# Design review of a nanobody against a Pseudomonadaceae RND transporter

The target was an RND transporter protein from Pseudomonadaceae, and the sequence used may represent only one domain of it.

Target sequence: MKKPLLIAALAALFSLPLQAADPAPLSQGEVRKVDAAAQKITLRHGPIASIGMPPMTMVFEVEPGSLLEGVEAGDKVRFQARQEGNRYIVTELQVVEQ

Starting nanobody: QVQLVESGGGLVQAGGSLRLSCAASGSLGRIFFNGWYRQAPGKQRELVAAIPEGDEPFYGDFVKGRFTISRGNAKNTVYLQMNSLSVEDTAVYYCAALTEGKDGTSKWYWGQGTQVTVSS

This is the structural model for those sequences.
Amino acid sequence: MKKPLLIAALAALFSLPLQAADPAPLSQGEVRKVDAAAQKITLRHGPIASIGMPPMTMVFEVEPGSLLEGVEAGDKVRFQARQEGNRYIVTELQVVEQ
Amino acid sequence: QVQLVESGGGLVQAGGSLRLSCAASGSLGRIFFNGWYRQAPGKQRELVAAIPEGDEPFYGDFVKGRFTISRGNAKNTVYLQMNSLSVEDTAVYYCAALTEGKDGTSKWYWGQGTQVTVSS
């Protein structure tokens, strides 16, 4: 098969990646307490746009629990959270260096 | 069954003011915050203002000092004073509360919404 030209129409289909131009911004917070055994973290956090939450102090579940490795009370962090019914789950967590 | 009921929405000219009120029909228990949210057609709901338990109010960046959230002295009532309104403020405004749930959970309460329309 050597049909030379029917393929030109496919080029337009690859011009737009489906990825967002910006990833969702990470939320900011300060660690108040870490409970690694329960896989929970208490954060005094800024707004969490993805779930419409204003600044407050709240307990989050953490998935995976390995995100808590090296995290201590007093650390400033950036994080992602999602809501699953009445559960609030941290899914990304980064300690902010000074 | 506790309900939040908004009032005070309506039509206003740009540059004008409105005061929204929100009343709870009963006790909500411990409230982490009361808040106002808005949703314009084709947009996601966004936080306008919140007043946490025993703490200072928080405002979305777009508010830029134009709005003030407060609680009534009689409790169970929350207000949003909206000044210097522009067409971009046209939306349905929702009163909300996030309350303490059982065992570290939480519970949202939402009002029905009140329309705010700002005309040029």

The site on the target comprised Met56, Met58, Val59 and Tyr88 in strands, and Pro47, Gly52, Met53, Pro54, Pro55 and Asn86 in loops. Residues are numbered sequentially along each chain, without an antibody numbering scheme.

Every structure and outcome here came from computational prediction, and none was measured in an assay. Each variant was made from and compared with the best design at that point, called the baseline. The first baseline was the starting nanobody, which could not be placed on the target with confidence.

Variant 1. Mutating phenylalanine 33 to glutamate, in CDR1, was predicted to impair binding to the target. The mutation exchanged a nonpolar ring for a negative charge, which is generally costly to bury. Neither design had a reliable pose, however, so no contact could be blamed. Phe33 was kept.

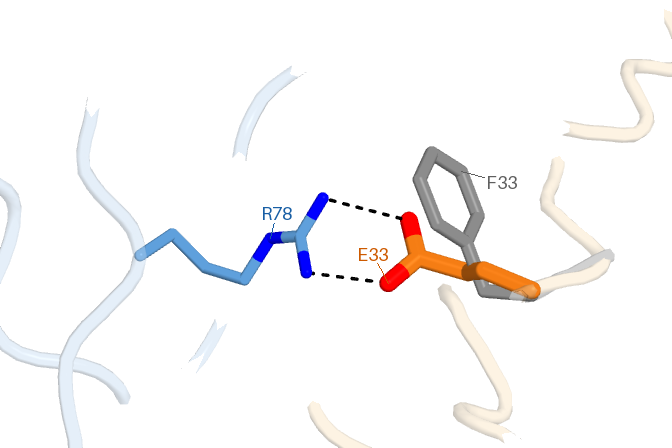
Phenylalanine 33 to glutamate near target Arg78, with the old binder laid onto the new pose, the old side chain in gray, the new one in orange and target residues in blue. Dashes in these pictures mark polar contacts in a single prediction; the text goes by what most predictions agree on, which may be fewer bonds.

Variant 2. With phenylalanine 33 changed to tyrosine, the nanobody ended up a weaker binder in the prediction. Tyrosine preserved the ring and added only a hydroxyl at its tip. The placement was uncertain both before and after, which left the cost of that small addition unexplained. The baseline did not change.

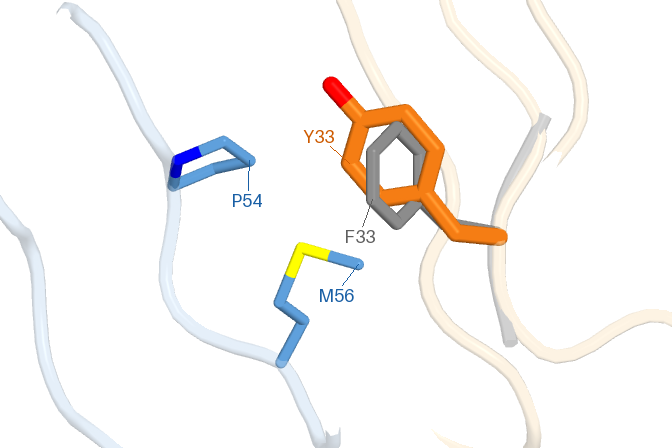
Phenylalanine 33 to tyrosine beside target Pro54 and Met56, with the old binder laid onto the new pose.

Variant 3. In the model, tryptophan 108 to asparagine, in CDR3, appeared to leave the nanobody about as good at binding the target as before. Neither version settled into a dependable pose. Replacing the bulky indole with a short polar amide brought no evident benefit, and the mutation was not carried forward.

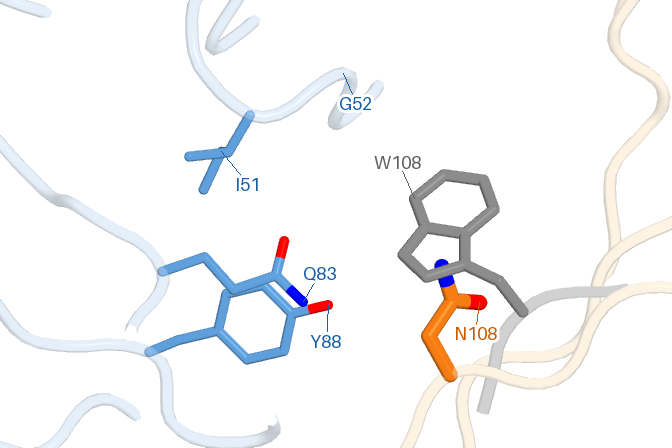
Tryptophan 108 to asparagine, with target Ile51, Gly52, Gln83 and Tyr88.

Variant 4. With threonine 105 mutated to serine, also in CDR3, the binder was expected to bind about as tightly as the baseline. This conservative change removed a methyl group and retained the hydroxyl. There were no trustworthy contacts to compare, and Thr105 stayed.

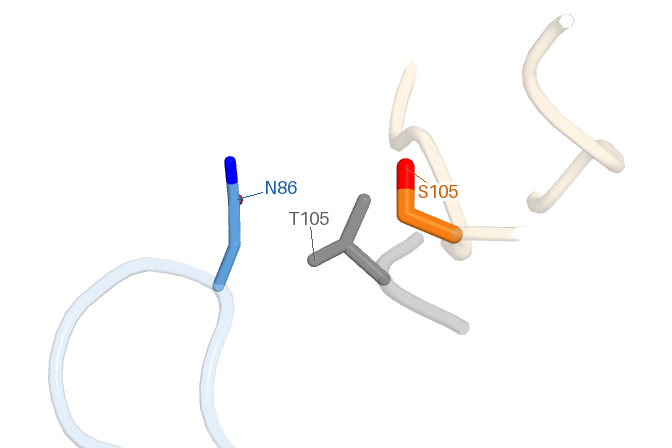
Threonine 105 to serine, with target Asn86.

Variant 5. Relative to the baseline, phenylalanine 33 to threonine made the predicted interaction neither clearly stronger nor weaker. Unlike the baseline, this variant could be placed on the target, with Thr33 resting against target Met56. Threonine is uncharged and has a methyl group that could suit a methionine neighbor, but the contact came with no overall gain, so Phe33 remained.

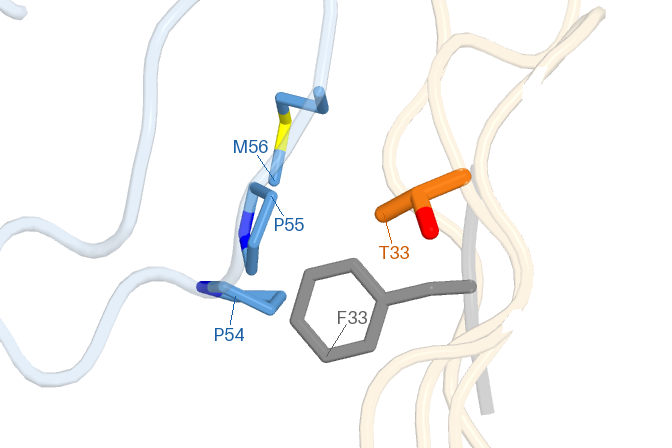
Phenylalanine 33 to threonine, with target Pro54, Pro55 and Met56.

Variant 6. Phenylalanine 33 to aspartate appeared to impair modelled binding. With no reliable pose for either design, contacts offered no explanation. Both acidic residues had now fared worse where neutral threonine had been tolerated, which suggested that the charge mattered more than the loss of the ring. The mutation was dropped.

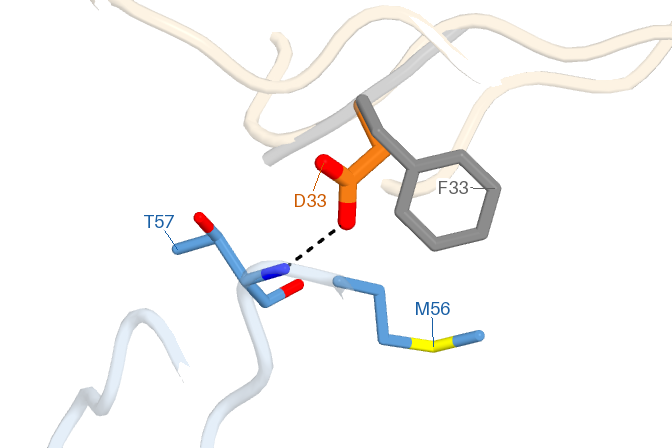
Phenylalanine 33 to aspartate near target Met56 and Thr57, with the old binder laid onto the new pose.

Variant 7. Changing serine 106 to aspartate, in CDR3, produced a weaker predicted binder. A small neutral side chain became a carboxylate, which may have been unwelcome in this part of the loop, but neither design was positioned well enough to show why. The starting nanobody remained the baseline.

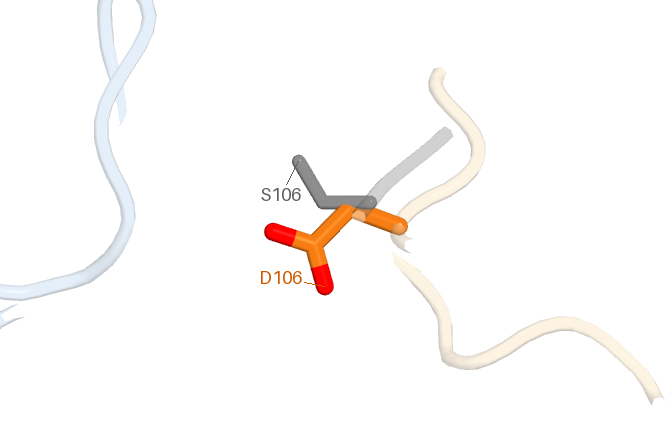
Serine 106 to aspartate, with the old binder laid onto the new pose and no target residue close enough to be drawn.

Variant 8. In the model, phenylalanine 58 to glycine, in CDR2, appeared to leave the nanobody worse at binding the target. Glycine removed the whole side chain and allowed the backbone more freedom. Either change could have mattered, and the uncertain poses of both designs could not distinguish them. The binder kept Phe58.

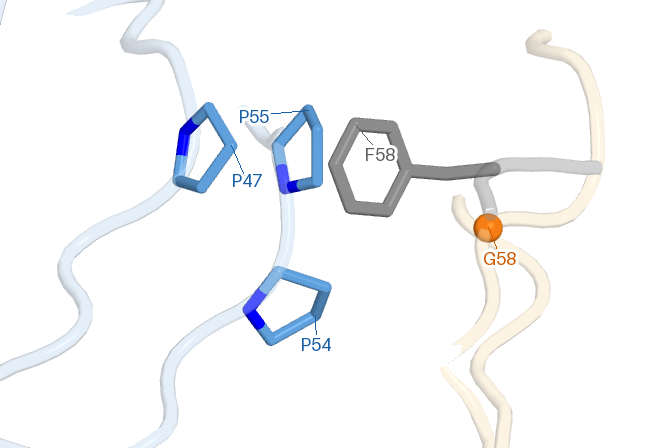
Phenylalanine 58 to glycine, with target Pro47, Pro54 and Pro55.

Variant 9. With tryptophan 108 mutated to methionine, the binder was expected to bind far more tightly. Where the baseline had no dependable placement, the variant had a defined one, in which Met108 lay against target Met53 and hydrogen bonded through its backbone to target Asn86. Removing the indole was probably not the whole reason, since asparagine had done that without benefit. A long, flexible side chain may have let CDR3 settle against the target in a way that a rigid ring or a short amide could not. This variant became the baseline.

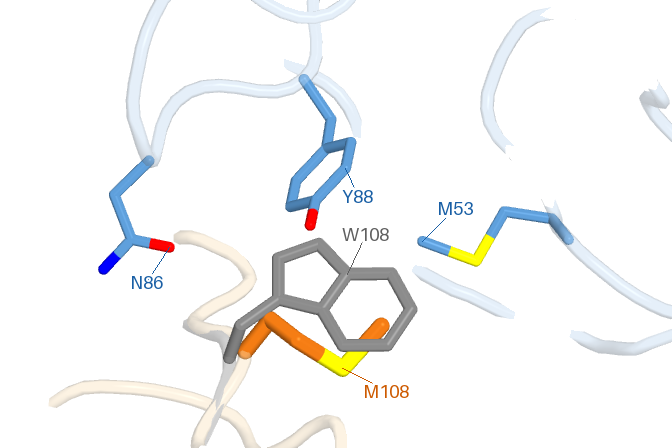
Tryptophan 108 to methionine near target Met53, Asn86 and Tyr88, with the old binder laid onto the new pose.

Variant 10. Relative to the new baseline, phenylalanine 33 to tyrosine made the computed interaction far weaker. Phe33 had packed against target Met53, Pro54 and Met56, whereas Tyr33 retained only the last two. The losses spread to other positions, as binder Phe32 came away from target Met58 and Val59, and binder Pro52 from target Met56. The likely reading was that this nonpolar patch could not accommodate a hydroxyl on the end of the ring without disturbing nearby packing. Phe33 was retained.

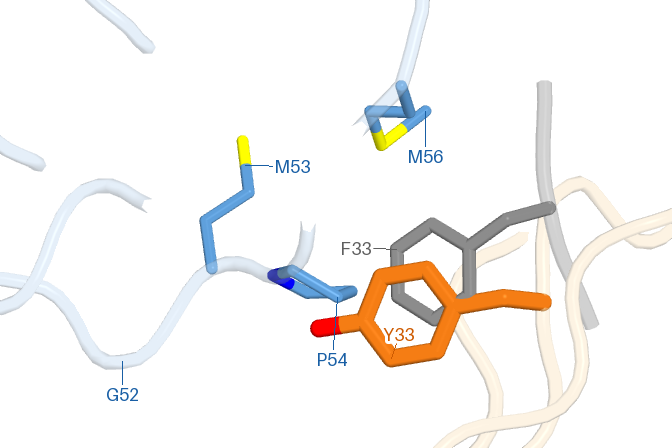
Phenylalanine 33 to tyrosine, with target Gly52, Met53, Pro54 and Met56.

Variant 11. Leucine 98 to phenylalanine, in CDR3, was predicted to improve binding. Both side chains touched the same target residues, Met53, Met56, Met58 and Tyr88. Aromatic rings pair well with methionine, and the larger, flatter phenylalanine plausibly filled this cluster more fully. The surrounding interface also adjusted. Binder Tyr37, Phe58 and Lys107 gained contacts with target Gly52, Pro47 and Asn86, respectively, while binder Phe32 left target Met58 and Val59, and binder Pro52 left target Met56. Those same losses had accompanied variant 10, so they did not by themselves dictate a poor outcome. Phe98 joined Met108 in the baseline.

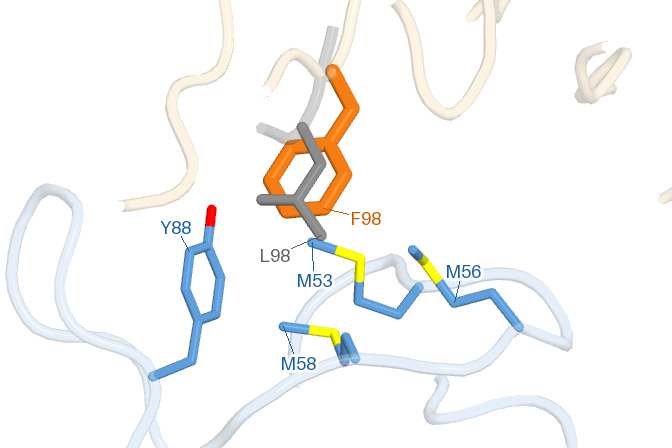
Leucine 98 to phenylalanine, with target Met53, Met56, Met58 and Tyr88.

Variant 12. After phenylalanine 33 was changed to arginine, the nanobody ended up a weaker binder in the model. It adopted a different pose, in which Arg33 only grazed target Met56, in place of the ring's packing against target Met53, Pro54 and Met56. Those nonpolar side chains offered no partner for a guanidinium group, and positive charge seemed no more welcome here than negative charge had been. The baseline stood.

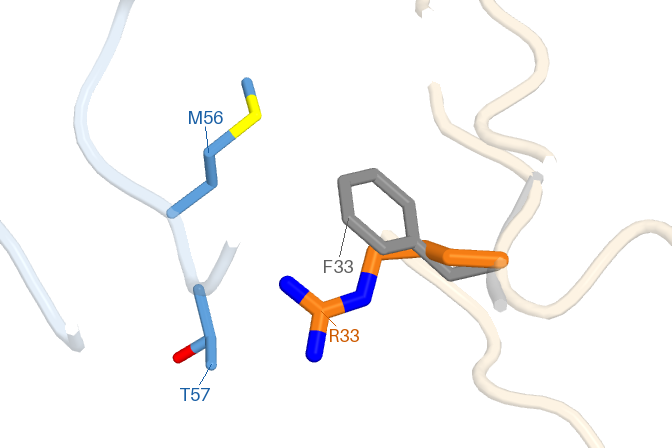
Phenylalanine 33 to arginine near target Met56 and Thr57, with the old binder laid onto the new pose.

Variant 13. In the model, phenylalanine 33 to histidine appeared to leave the nanobody far worse at binding the target. The baseline had seated Phe33 on target Met53, Pro54 and Met56, but the variant could no longer be placed reliably. Histidine's ring is smaller and much more polar, which suggested that aromatic character alone was insufficient for this patch. The mutation was not kept.

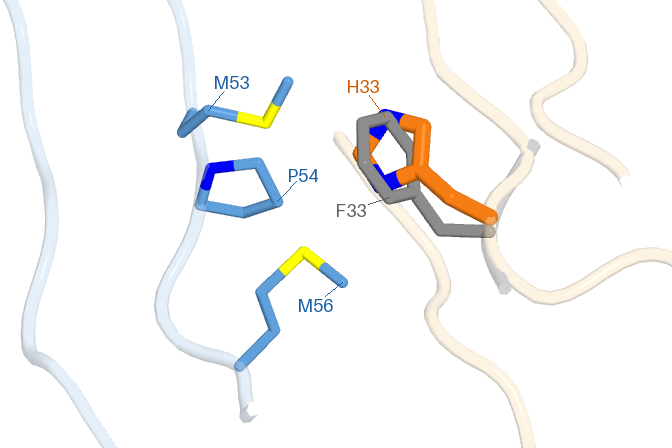
Phenylalanine 33 to histidine beside target Met53, Pro54 and Met56, with the variant laid onto the earlier design's pose.

Variant 14. With phenylalanine 33 mutated to tyrosine, now alongside Phe98, the binder was expected to bind less tightly. Tyr33 again held on to target Pro54 and Met56 and lost target Met53. The penalty was smaller than in variant 10, and this time no contacts were lost elsewhere. Tyrosine had now fared worse in three backgrounds, strengthening the inference that its hydroxyl fitted poorly here. Phe33 stayed in place.

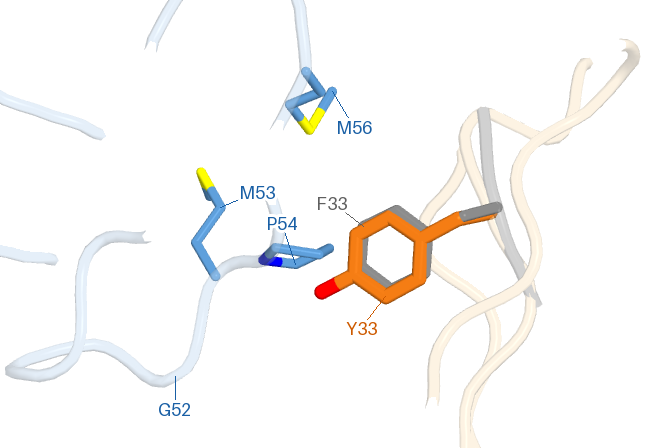
Phenylalanine 33 to tyrosine, shown among target Gly52, Met53, Pro54 and Met56.

Variant 15. Relative to the baseline, serine 106 to tyrosine made the predicted interaction stronger. Ser106 had touched only target Tyr88. Tyr106 preserved that contact, extended to target Met58 and formed a hydrogen bond to the backbone of target Val59. The ring probably supplied nonpolar surface while carrying its hydroxyl to a partner on the strand, a combination that the short, charged aspartate could not have offered. These gains seemed to outweigh the loss of packing between binder Lys107 and target Asn86. Tyr106 was carried forward with Phe98 and Met108.

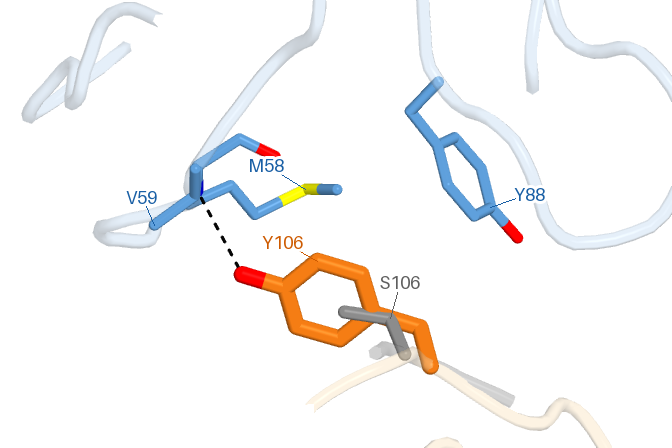
Serine 106 to tyrosine, with target Met58, Val59 and Tyr88.

Variant 16. Methionine 108 to arginine appeared to have essentially no effect on predicted binding. By this stage Met108 made no consistent contact with the target. Arg108 formed hydrogen bonds to the backbone of target Ile51 and Gly52 and to target Gln83, but these may only have repaid the cost of ordering a long, charged side chain and stripping water from it. The result fitted the idea that length and flexibility suited this position. Met108 was kept.

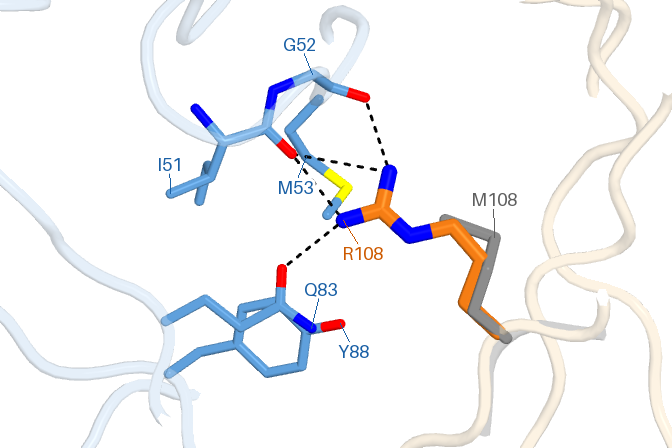
Methionine 108 to arginine, with target Ile51, Gly52, Met53, Gln83 and Tyr88.

Variant 17. Changing alanine 50 to methionine, in CDR2, left a far weaker predicted binder. Met50 touched target Pro54, as Ala50 had, but binder Phe58 lost its own contact with that proline. Alanine's methyl group apparently left room for both binder residues to reach it, whereas the longer methionine probably crowded the ring out. Ala50 was retained.

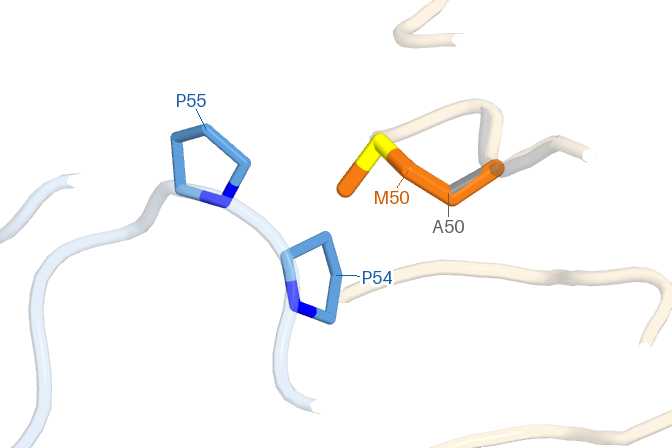
Alanine 50 to methionine beside target Pro54 and Pro55, with the old binder laid onto the new pose.

Variant 18. In the model, phenylalanine 58 to tyrosine appeared to leave the nanobody no appreciably better or worse at binding the target. Either ring lay against target Pro47, Pro54 and Pro55. Prolines pack well on aromatic faces, and the added hydroxyl presumably had room here that it lacked at binder position 33. The baseline was unchanged.

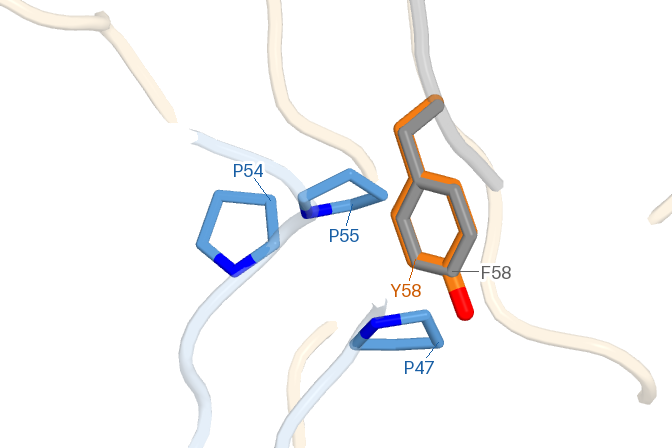
Phenylalanine 58 to tyrosine, with target Pro47, Pro54 and Pro55.

Variant 19. With lysine 107 mutated to valine, in CDR3, the binder was expected to bind about as tightly as before. Lys107 had only brushed target Asn86, and Val107 made no persistent contact. The position seemed too peripheral for the loss of charge and length to matter, and the mutation was not adopted.

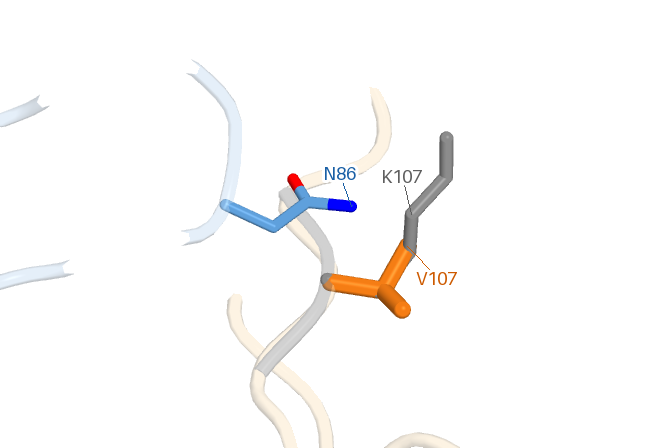
Lysine 107 to valine, with target Asn86.

The best design overall was variant 15, which combined leucine 98 to phenylalanine, serine 106 to tyrosine and tryptophan 108 to methionine, all in CDR3. It was predicted to bind far better than the starting nanobody, and its interface was modelled with confidence.

Final nanobody: QVQLVESGGGLVQAGGSLRLSCAASGSLGRIFFNGWYRQAPGKQRELVAAIPEGDEPFYGDFVKGRFTISRGNAKNTVYLQMNSLSVEDTAVYYCAAFTEGKDGTYKMYWGQGTQVTVSS

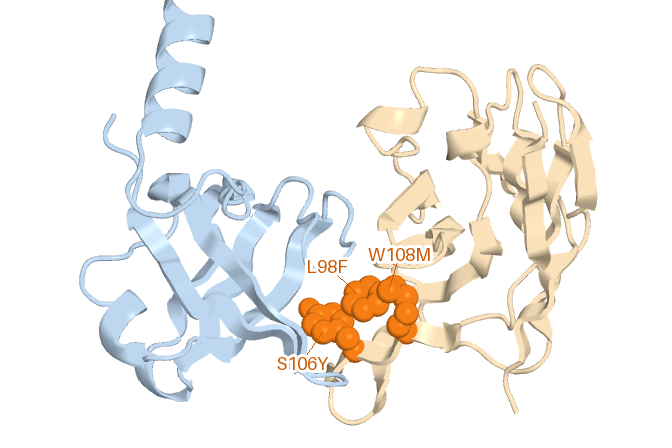
The whole final complex, with the target in pale blue, the binder in pale orange and the side chains that differ from the start as orange spheres.

Taken together, the predictions favored aromatic side chains laid over the target's methionines and prolines, supplemented by hydrogen bonds to its backbone. In CDR3 they preferred phenylalanine to leucine at position 98, against target Met53, Met56, Met58 and Tyr88. At position 106 they preferred tyrosine, which covered target Met58 and Tyr88 and bonded to the backbone of target Val59. In CDR1, nothing tried surpassed Phe33 on target Met53, Pro54 and Met56. In CDR2, they favored a small residue at position 50, against target Pro54, and either phenylalanine or tyrosine at position 58, across the target's prolines.

The final interface also included binder Phe32 against target Met56, framework Leu47 against target Pro54, and framework Tyr37 touching target Gly52 and hydrogen bonding to its backbone. These binder positions were never varied, so their preferences remained unknown. Binder position 108 seemed to suit a long, flexible side chain, methionine or arginine, although Met108 held no lasting contact in the final design. Position 107 accepted either lysine or valine.

The predictions disfavored charged residues, histidine and tyrosine at binder position 33, where threonine was tolerated but was tested only in the poorly placed starting design. They also went against the bulk of methionine at position 50, glycine in place of the ring at 58 and aspartate at 106, and they put tryptophan and asparagine well behind methionine at 108. New hydrogen bonds to this target came with better predicted binding only where new nonpolar packing came with them.